Interviewer: Our target, an ABC-type transport auxiliary lipoprotein component domain-containing protein, offers a site where greasy side chains lie among acidic and basic ones. How does a minibinder cover the former while satisfying the latter?

The target sequence is: MIGRSAMLRGVAVIGLATGLSACSMLGGSTPLETFDFSPPAASARAAAGRQLQVLVPDPIADKALDGDRIVVRSADNEIANYAGAQWADRLPRLIQSRLVATLDASGRVRAAMRPGLGVASDRQALLEIRSFEYRSAEKVVVAALALKVMDDRSGRILAAADLRGTEPVGADTAVAVTAAFDRLLARLLAEAVPTITR

The starting binder, 78 residues long, is: GLPYFDPNSPPTPEAIARLQRLLEALFREIARRGPEGAAELRRLRDEYRRAQALGPEDRAFVLRQVYRQAVNLYLRQQ

Co-folded model of the target and the binder:
């Protein structure tokens, strides 16, 4: 009686330990938490909108910003990647997609698009990402985007804007940091719309 | 790689000339590798041509954009 009960408990413990070992082998490396940006709010004002078609090419950025890692600045010359987290795509690609969506949702363009669709455009919204970093000592995120609006027929620069700001971060967590970036980016891209559509 | 341009100061004529030579070589290589993306290549060549009339700051800004797009096109051909 006792030997059978002890053997059944022993088998269960061995089975659990074996299962835990198998899970460990299957677990490998821990996946990065992956973040995107929220879609913009749609405008109700549309019907007799502008006939403007806007091309948004892939934004340019320095090497540290031209990837999927979240940049953290701890000192003037000291940057790193936020541990355990990443963007869902190359940061320039995500910002490009958000500007296209923001222009579309604004009701101030007929269409906004990326290159490669073969559709004629009236203007190009050219972006350079100058800063997009979490400043951990100050608990703020910082973004700076250079915008130039180019007439697609002539190649002339019609307008420019320096889109910059900060947003406070409530906690040093990937969720709080990326939520602050999301709010900041939404604000800056909304500010870009009048410059692009004027 | 892409020459660095400090966004807070005007690029030098030498840095712009290097970027232009790099772009011209990249355009030839894209054209040599096949017809995929021919319409996009024509657009980028047109943008390159029109940028020559811009002042150096705007030209450098636009040519860096053209270079990024040309690299993306080149990589898709692989």

Designer: Each round tests replacements against the parent sequence, the best design so far. All structures and binding effects here are computed, with no experimental measurement behind them.

Interviewer: Start with R to T at position 68, in the binder's third helix. The arginine lies against target D58 and I60 and forms a salt bridge with D66, close to the like-charged R90.

Designer: It ranks far lower. Threonine only grazes target I60, and probably lacks both the reach and the charge for this acidic loop.

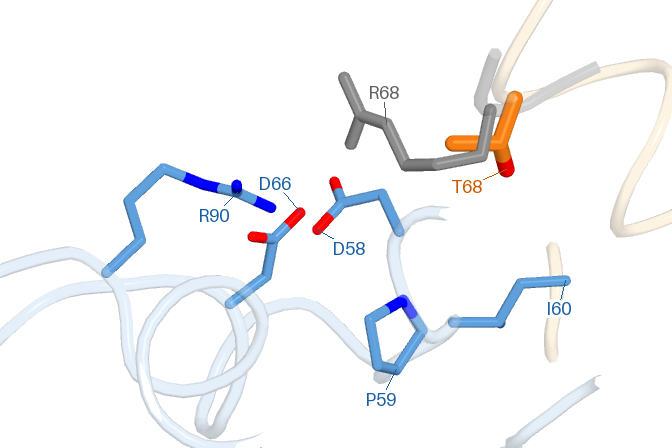
R to T at position 68, old side chain gray and new orange, with target D58, I60, D66 and R90 in blue. Here and below, any dashes link polar atoms that lie close in one sampled model; the text counts only contacts that most of the models share.

Interviewer: What about D to V at position 58? This binder aspartate, also in helix 3, pairs with target K148 and touches I157.

Designer: The modelled interaction gets much weaker, and the binder cannot be placed reliably. Losing the charge that complements the lysine is a likely cause.

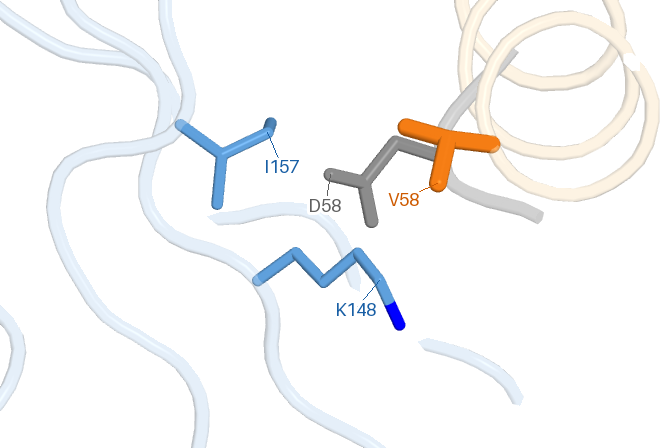
D to V at position 58, with target K148 and I157.

Interviewer: And F to Q at position 61? That helix 3 ring rests on target L126, E128, A146 and K148.

Designer: It underperforms badly in silico, with no dependable pose. The ring presumably buries nonpolar surface on these strands, which polar glutamine covers poorly.

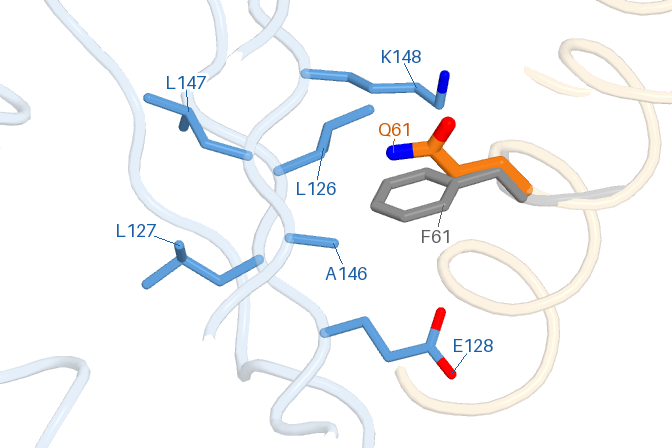
F to Q at position 61, overlaid on the earlier pose, with target L126, E128, A146 and K148.

Interviewer: Next come Y to L at position 4, R to F at position 43 and E to D at position 57. Respectively, the originals brush target D62 from the opening loop, L55, P115 and Q124 from helix 2, and K148 from helix 3.

Designer: The combination ranks lower. Binder F43 skims target L55, Q124 and D152, while the other two hold no steady contact. No single replacement can be blamed.

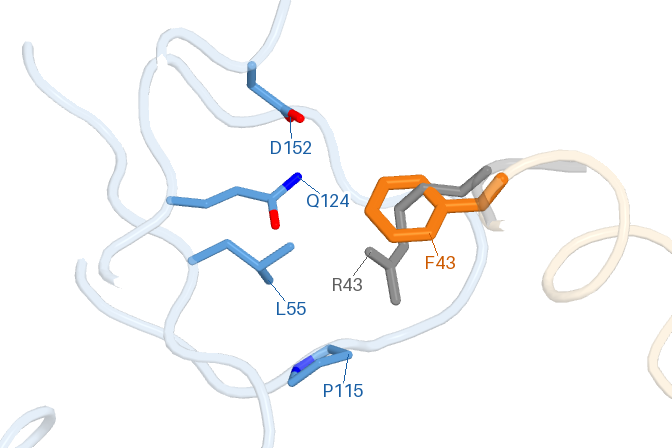
R to F at position 43, with target L55, P115, Q124 and D152.

Interviewer: Take N to R at position 8 with E to S at position 47. The loop asparagine grazes target R130; the helix 2 glutamate hydrogen-bonds to target Q124 and touches M150, near D152.

Designer: This pair outperforms the start in silico and becomes the parent sequence. Binder R8 forms a salt bridge with target D62, binder S47 only brushes target Q124 and M150, and binder R50 gains contact with target R153. The new charge pair, relief of repulsion from target D152, or both may help.

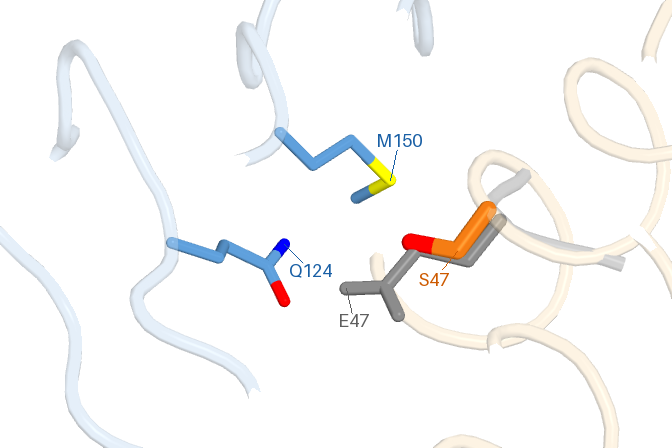
E to S at position 47, with target Q124 and M150.

Interviewer: Now R to A at position 43 and R to Q at position 68? Here the first arginine touches target L55, and the second pairs with both target D58 and D66.

Designer: The modelled interaction gets weaker, although binder R50 gains a salt bridge with target D152. Alanine has no lasting contact and glutamine keeps only target I60, so the lost charge pairs are plausible suspects.

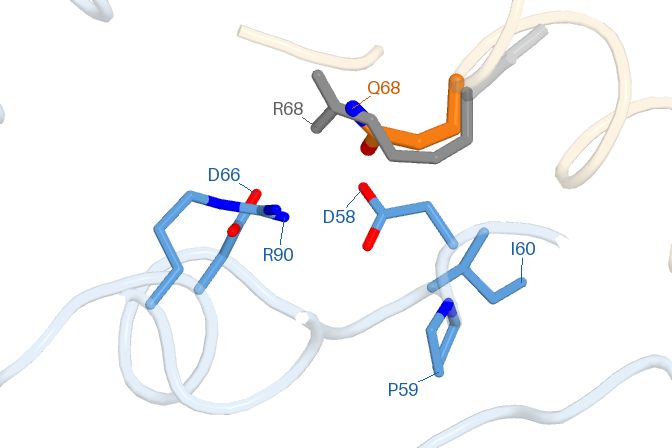
R to Q at position 68, with target D58, I60 and D66.

Interviewer: Consider R to N at position 8, S to Y at position 47 and F to R at position 61. The originals supply the bridge to target D62, light contact with Q124 and M150, and cover for the L126 patch.

Designer: That ranks far lower, and no convincing pose emerges. A positive charge on the greasy patch beside target K148 may be costly, though it isn't tested alone.

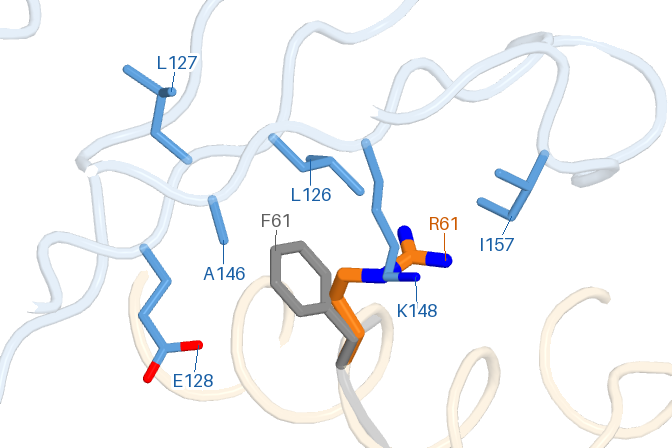
F to R at position 61, overlaid on the earlier pose, with target L126, E128, A146 and K148.

Interviewer: What does R to Y at position 68 do, where arginine bridges the target's two aspartates?

Designer: In silico, it underperforms by a wide margin. Tyrosine lies along target D58, P59, I60 and D66 and hydrogen-bonds to D66 and R90, while binder R64 loses target I60. Neutral contacts apparently cannot substitute for the positive charge.

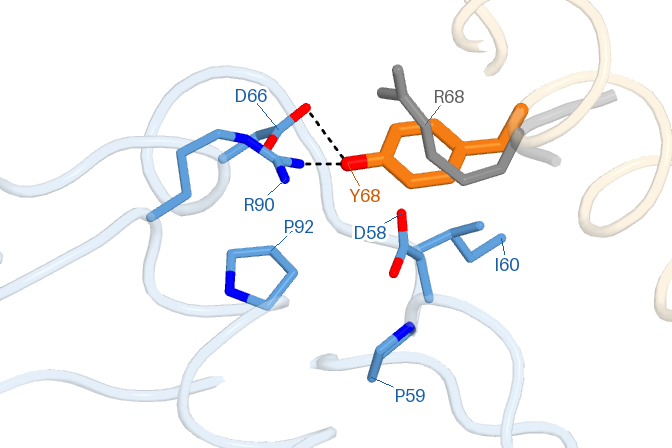
R to Y at position 68, with target D58, P59, I60, D66 and R90.

Interviewer: Then F to A at position 61, over the target's L126 patch, with R to N at position 68, facing its acidic loop?

Designer: The modelled interaction becomes much weaker, leaving the binder's placement uncertain. Both side chains are probably too short for their former jobs.

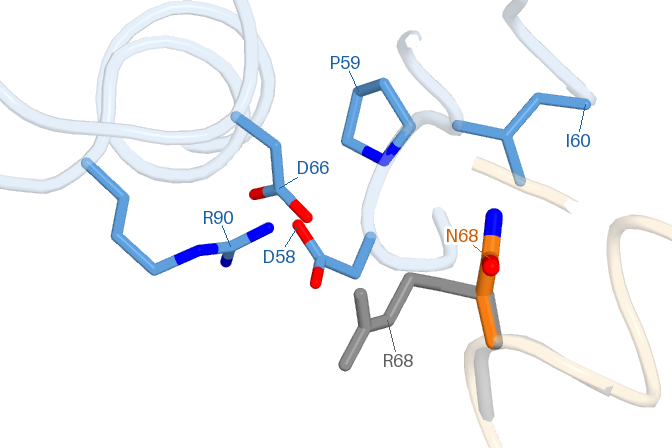
R to N at position 68, overlaid on the earlier pose, with target D58, I60 and D66.

Interviewer: Suppose R to N at position 68, by that same loop, accompanies A to Q at position 51 and L to E at position 54. The helix 2 alanine has no regular partner; the loop leucine grazes target G155, R156 and I157.

Designer: This ranks far lower, without a trustworthy pose. Losing the arginine could suffice, so we learn little about the other two.

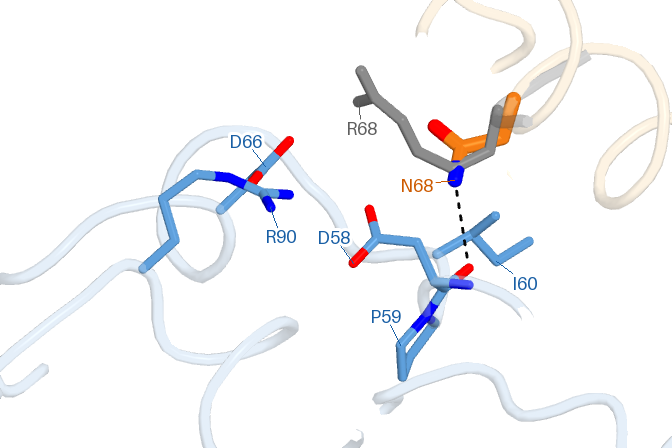
R to N at position 68, with target D58, I60, D66 and R90.

Interviewer: How about Q to H at position 65? This helix 3 glutamine sits against target I60 and L126 and hydrogen-bonds to the L127 backbone.

Designer: It ranks higher and is carried forward. Histidine keeps those contacts, while binder E40 and R43 gain contacts with the target loop carrying G116 and G118. The ring may seat the binder more favorably, but its own contacts don't explain the gain.

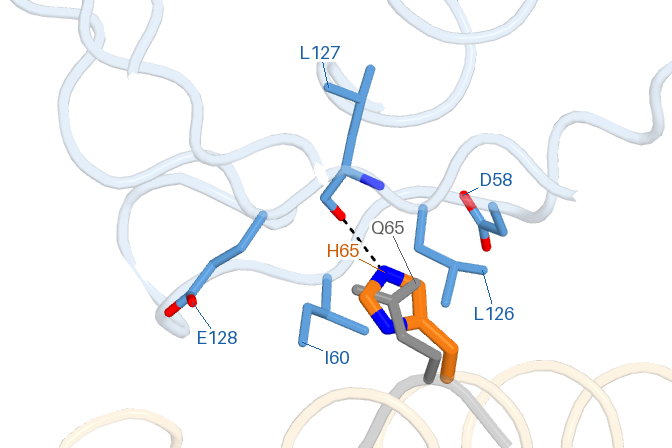
Q to H at position 65, with target I60, L126 and L127.

Interviewer: Next are S to E at position 9, in the opening loop, plus A to V at position 15 and L to A at position 22, in helix 1. None of the originals consistently touches the target.

Designer: The modelled interaction gets stronger, making this the parent sequence. The new residues make no steady target contact either, so the interface offers no explanation.

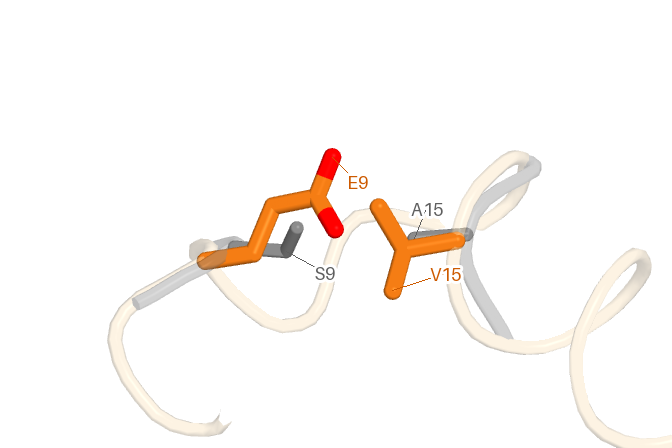
S to E at position 9 and A to V at position 15, with no target residue close enough to draw.

Interviewer: And Y to D at position 4, H to Y at position 65 and Q to W at position 69? The tyrosine now hydrogen-bonds to target K63's backbone, the histidine to L127's, and the helix 3 glutamine touches target P57 and P115.

Designer: Together they underperform heavily in silico. Binder Y65 adds target P57, D58 and P59, tryptophan keeps glutamine's partners, and aspartate disengages. Binder E40 loses target P115 and G116, so the larger rings may shift the binder.

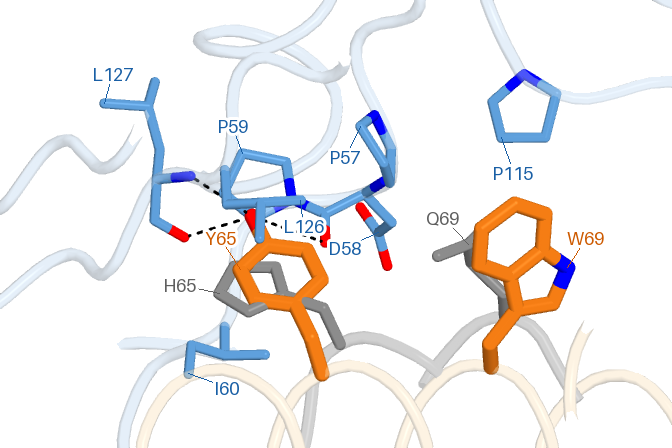
H to Y at position 65 and Q to W at position 69, with target P57, D58, I60, P115 and L127.

Interviewer: What of R to N at position 8 with E to H at position 40? The arginine pairs with target D62; the helix 2 glutamate touches target P115 and hydrogen-bonds to the G116 and G118 backbones.

Designer: They rank lower. Asparagine merely skims target D62, E128 and R130, and histidine keeps only the G116 bond. Either loss could matter, despite binder R43 gaining target V119.

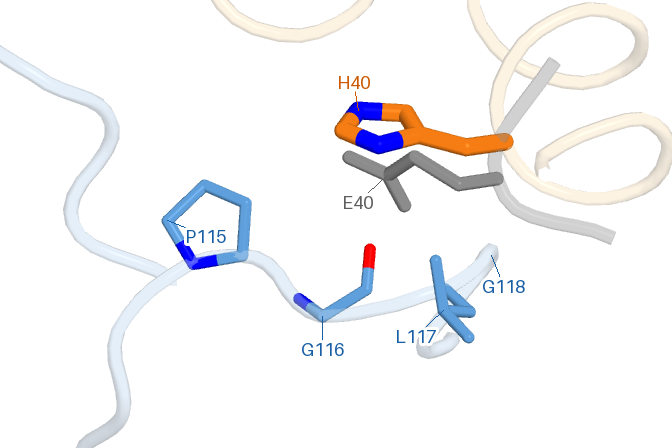
E to H at position 40, with target P115, G116 and G118.

Interviewer: Now take S to Y at position 47, F to A at position 61 and H to Q at position 65. Serine brushes target Q124 and D152, while both rings meet target L126.

Designer: The result is a much weaker modelled interaction. Tyrosine hydrogen-bonds to target Q124 and D152, and glutamine to the target's D58 and L127 backbones, but alanine reaches only K148. The added bonds seemingly cannot repay the lost cover, though the effects are entangled.

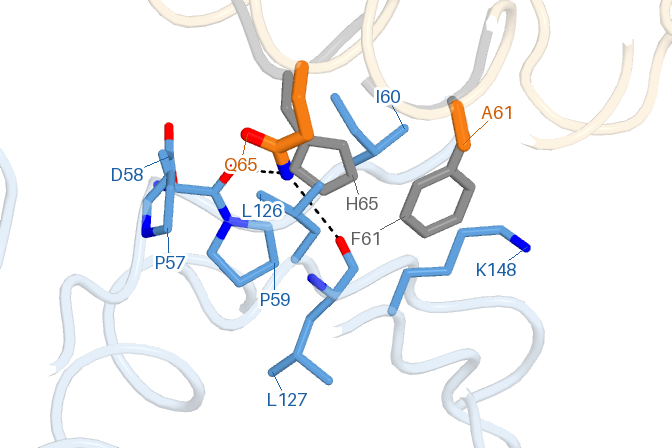
H to Q at position 65 and F to A at position 61, with target I60, L126, L127 and K148.

Interviewer: How do P to A at position 7, D to S at position 58 and H to Q at position 65 fare? The loop proline touches target A61, D62 and E128, the aspartate pairs with K148, and the histidine meets I60, L126 and L127.

Designer: They rank far lower. Alanine retains target E128 and bonds through its backbone to D62, and glutamine keeps histidine's partners. Serine scarcely reaches target K148, suggesting again that this salt bridge matters.

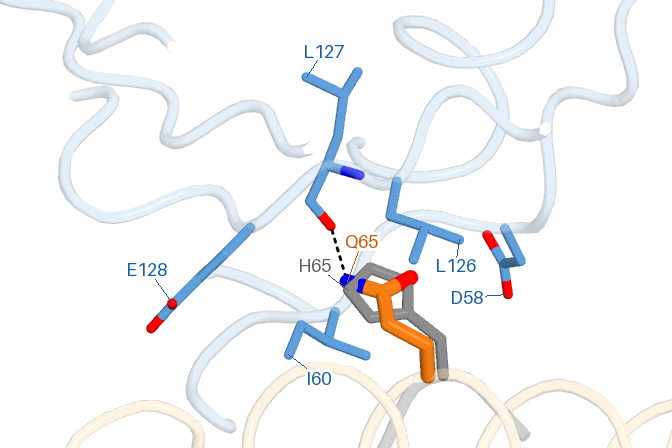
H to Q at position 65, with target I60, L126 and L127.

Interviewer: Consider Y to R at position 4, R to I at position 43 and D to Y at position 58. In order, the originals contact target K63, then L55 and G118, then K148 and I157.

Designer: This set underperforms severely in silico. The new arginine pairs with target D66, and isoleucine keeps only G118. The new tyrosine touches target K148 and I157 without a salt bridge, a likely cost, and binder E40 loses its bonds to the target backbone.

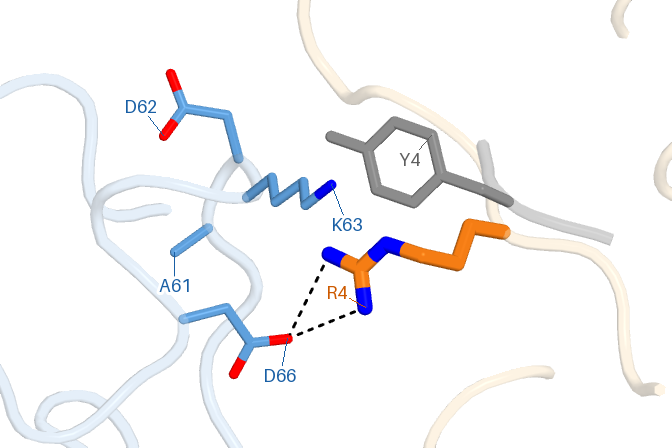
Y to R at position 4, with target A61, D62, K63 and D66.

Interviewer: And Y to R at position 4 alone, where tyrosine meets target K63?

Designer: It ranks about level, so the parent sequence stays. A bridge to target D66 seems an even trade for the K63 contacts. That points to positions 43 and 58 in the previous round.

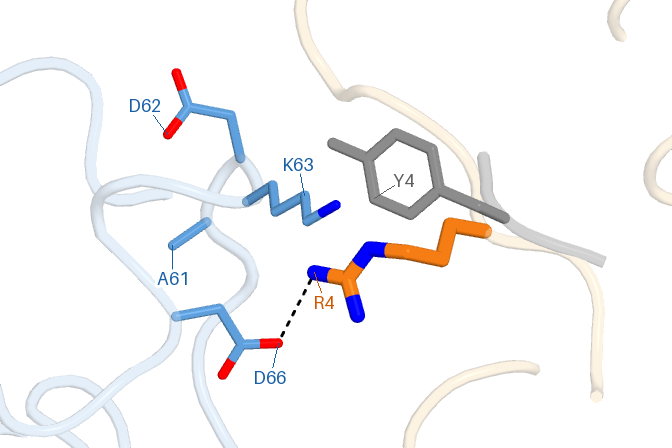
Y to R at position 4 on its own, with target K63 and D66.

Interviewer: Which design comes out best overall?

Designer: The one from round twelve, which ranks far higher than the start and has a confidently predicted interface. It carries R8, E9, V15, A22, S47 and H65.

Its sequence is: GLPYFDPREPPTPEVIARLQRALEALFREIARRGPEGAAELRRLRDSYRRAQALGPEDRAFVLRHVYRQAVNLYLRQQ

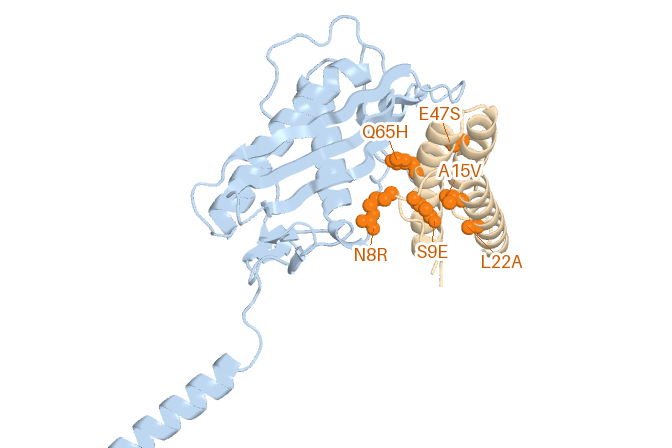
The final complex, target pale blue and binder pale orange, with side chains that differ from the start as orange spheres.

Interviewer: So what does this target want from a binder?

Designer: The predictions favor an interface carried by helix 3: an acid at position 58 for target K148, phenylalanine at 61 over the target's L126 patch, and arginine at 68 for target D58 and D66. At 65, they prefer histidine to glutamine against target I60 and the L127 backbone.

Less certainly, since these were changed in groups, they favor arginine at 8 near target D62, glutamate at 40 by the target's glycine loop, and a small neutral residue at 47. They argue against removing the charges at 58 and 68, making 61 small or polar, and trading those anchors for extra contacts alone.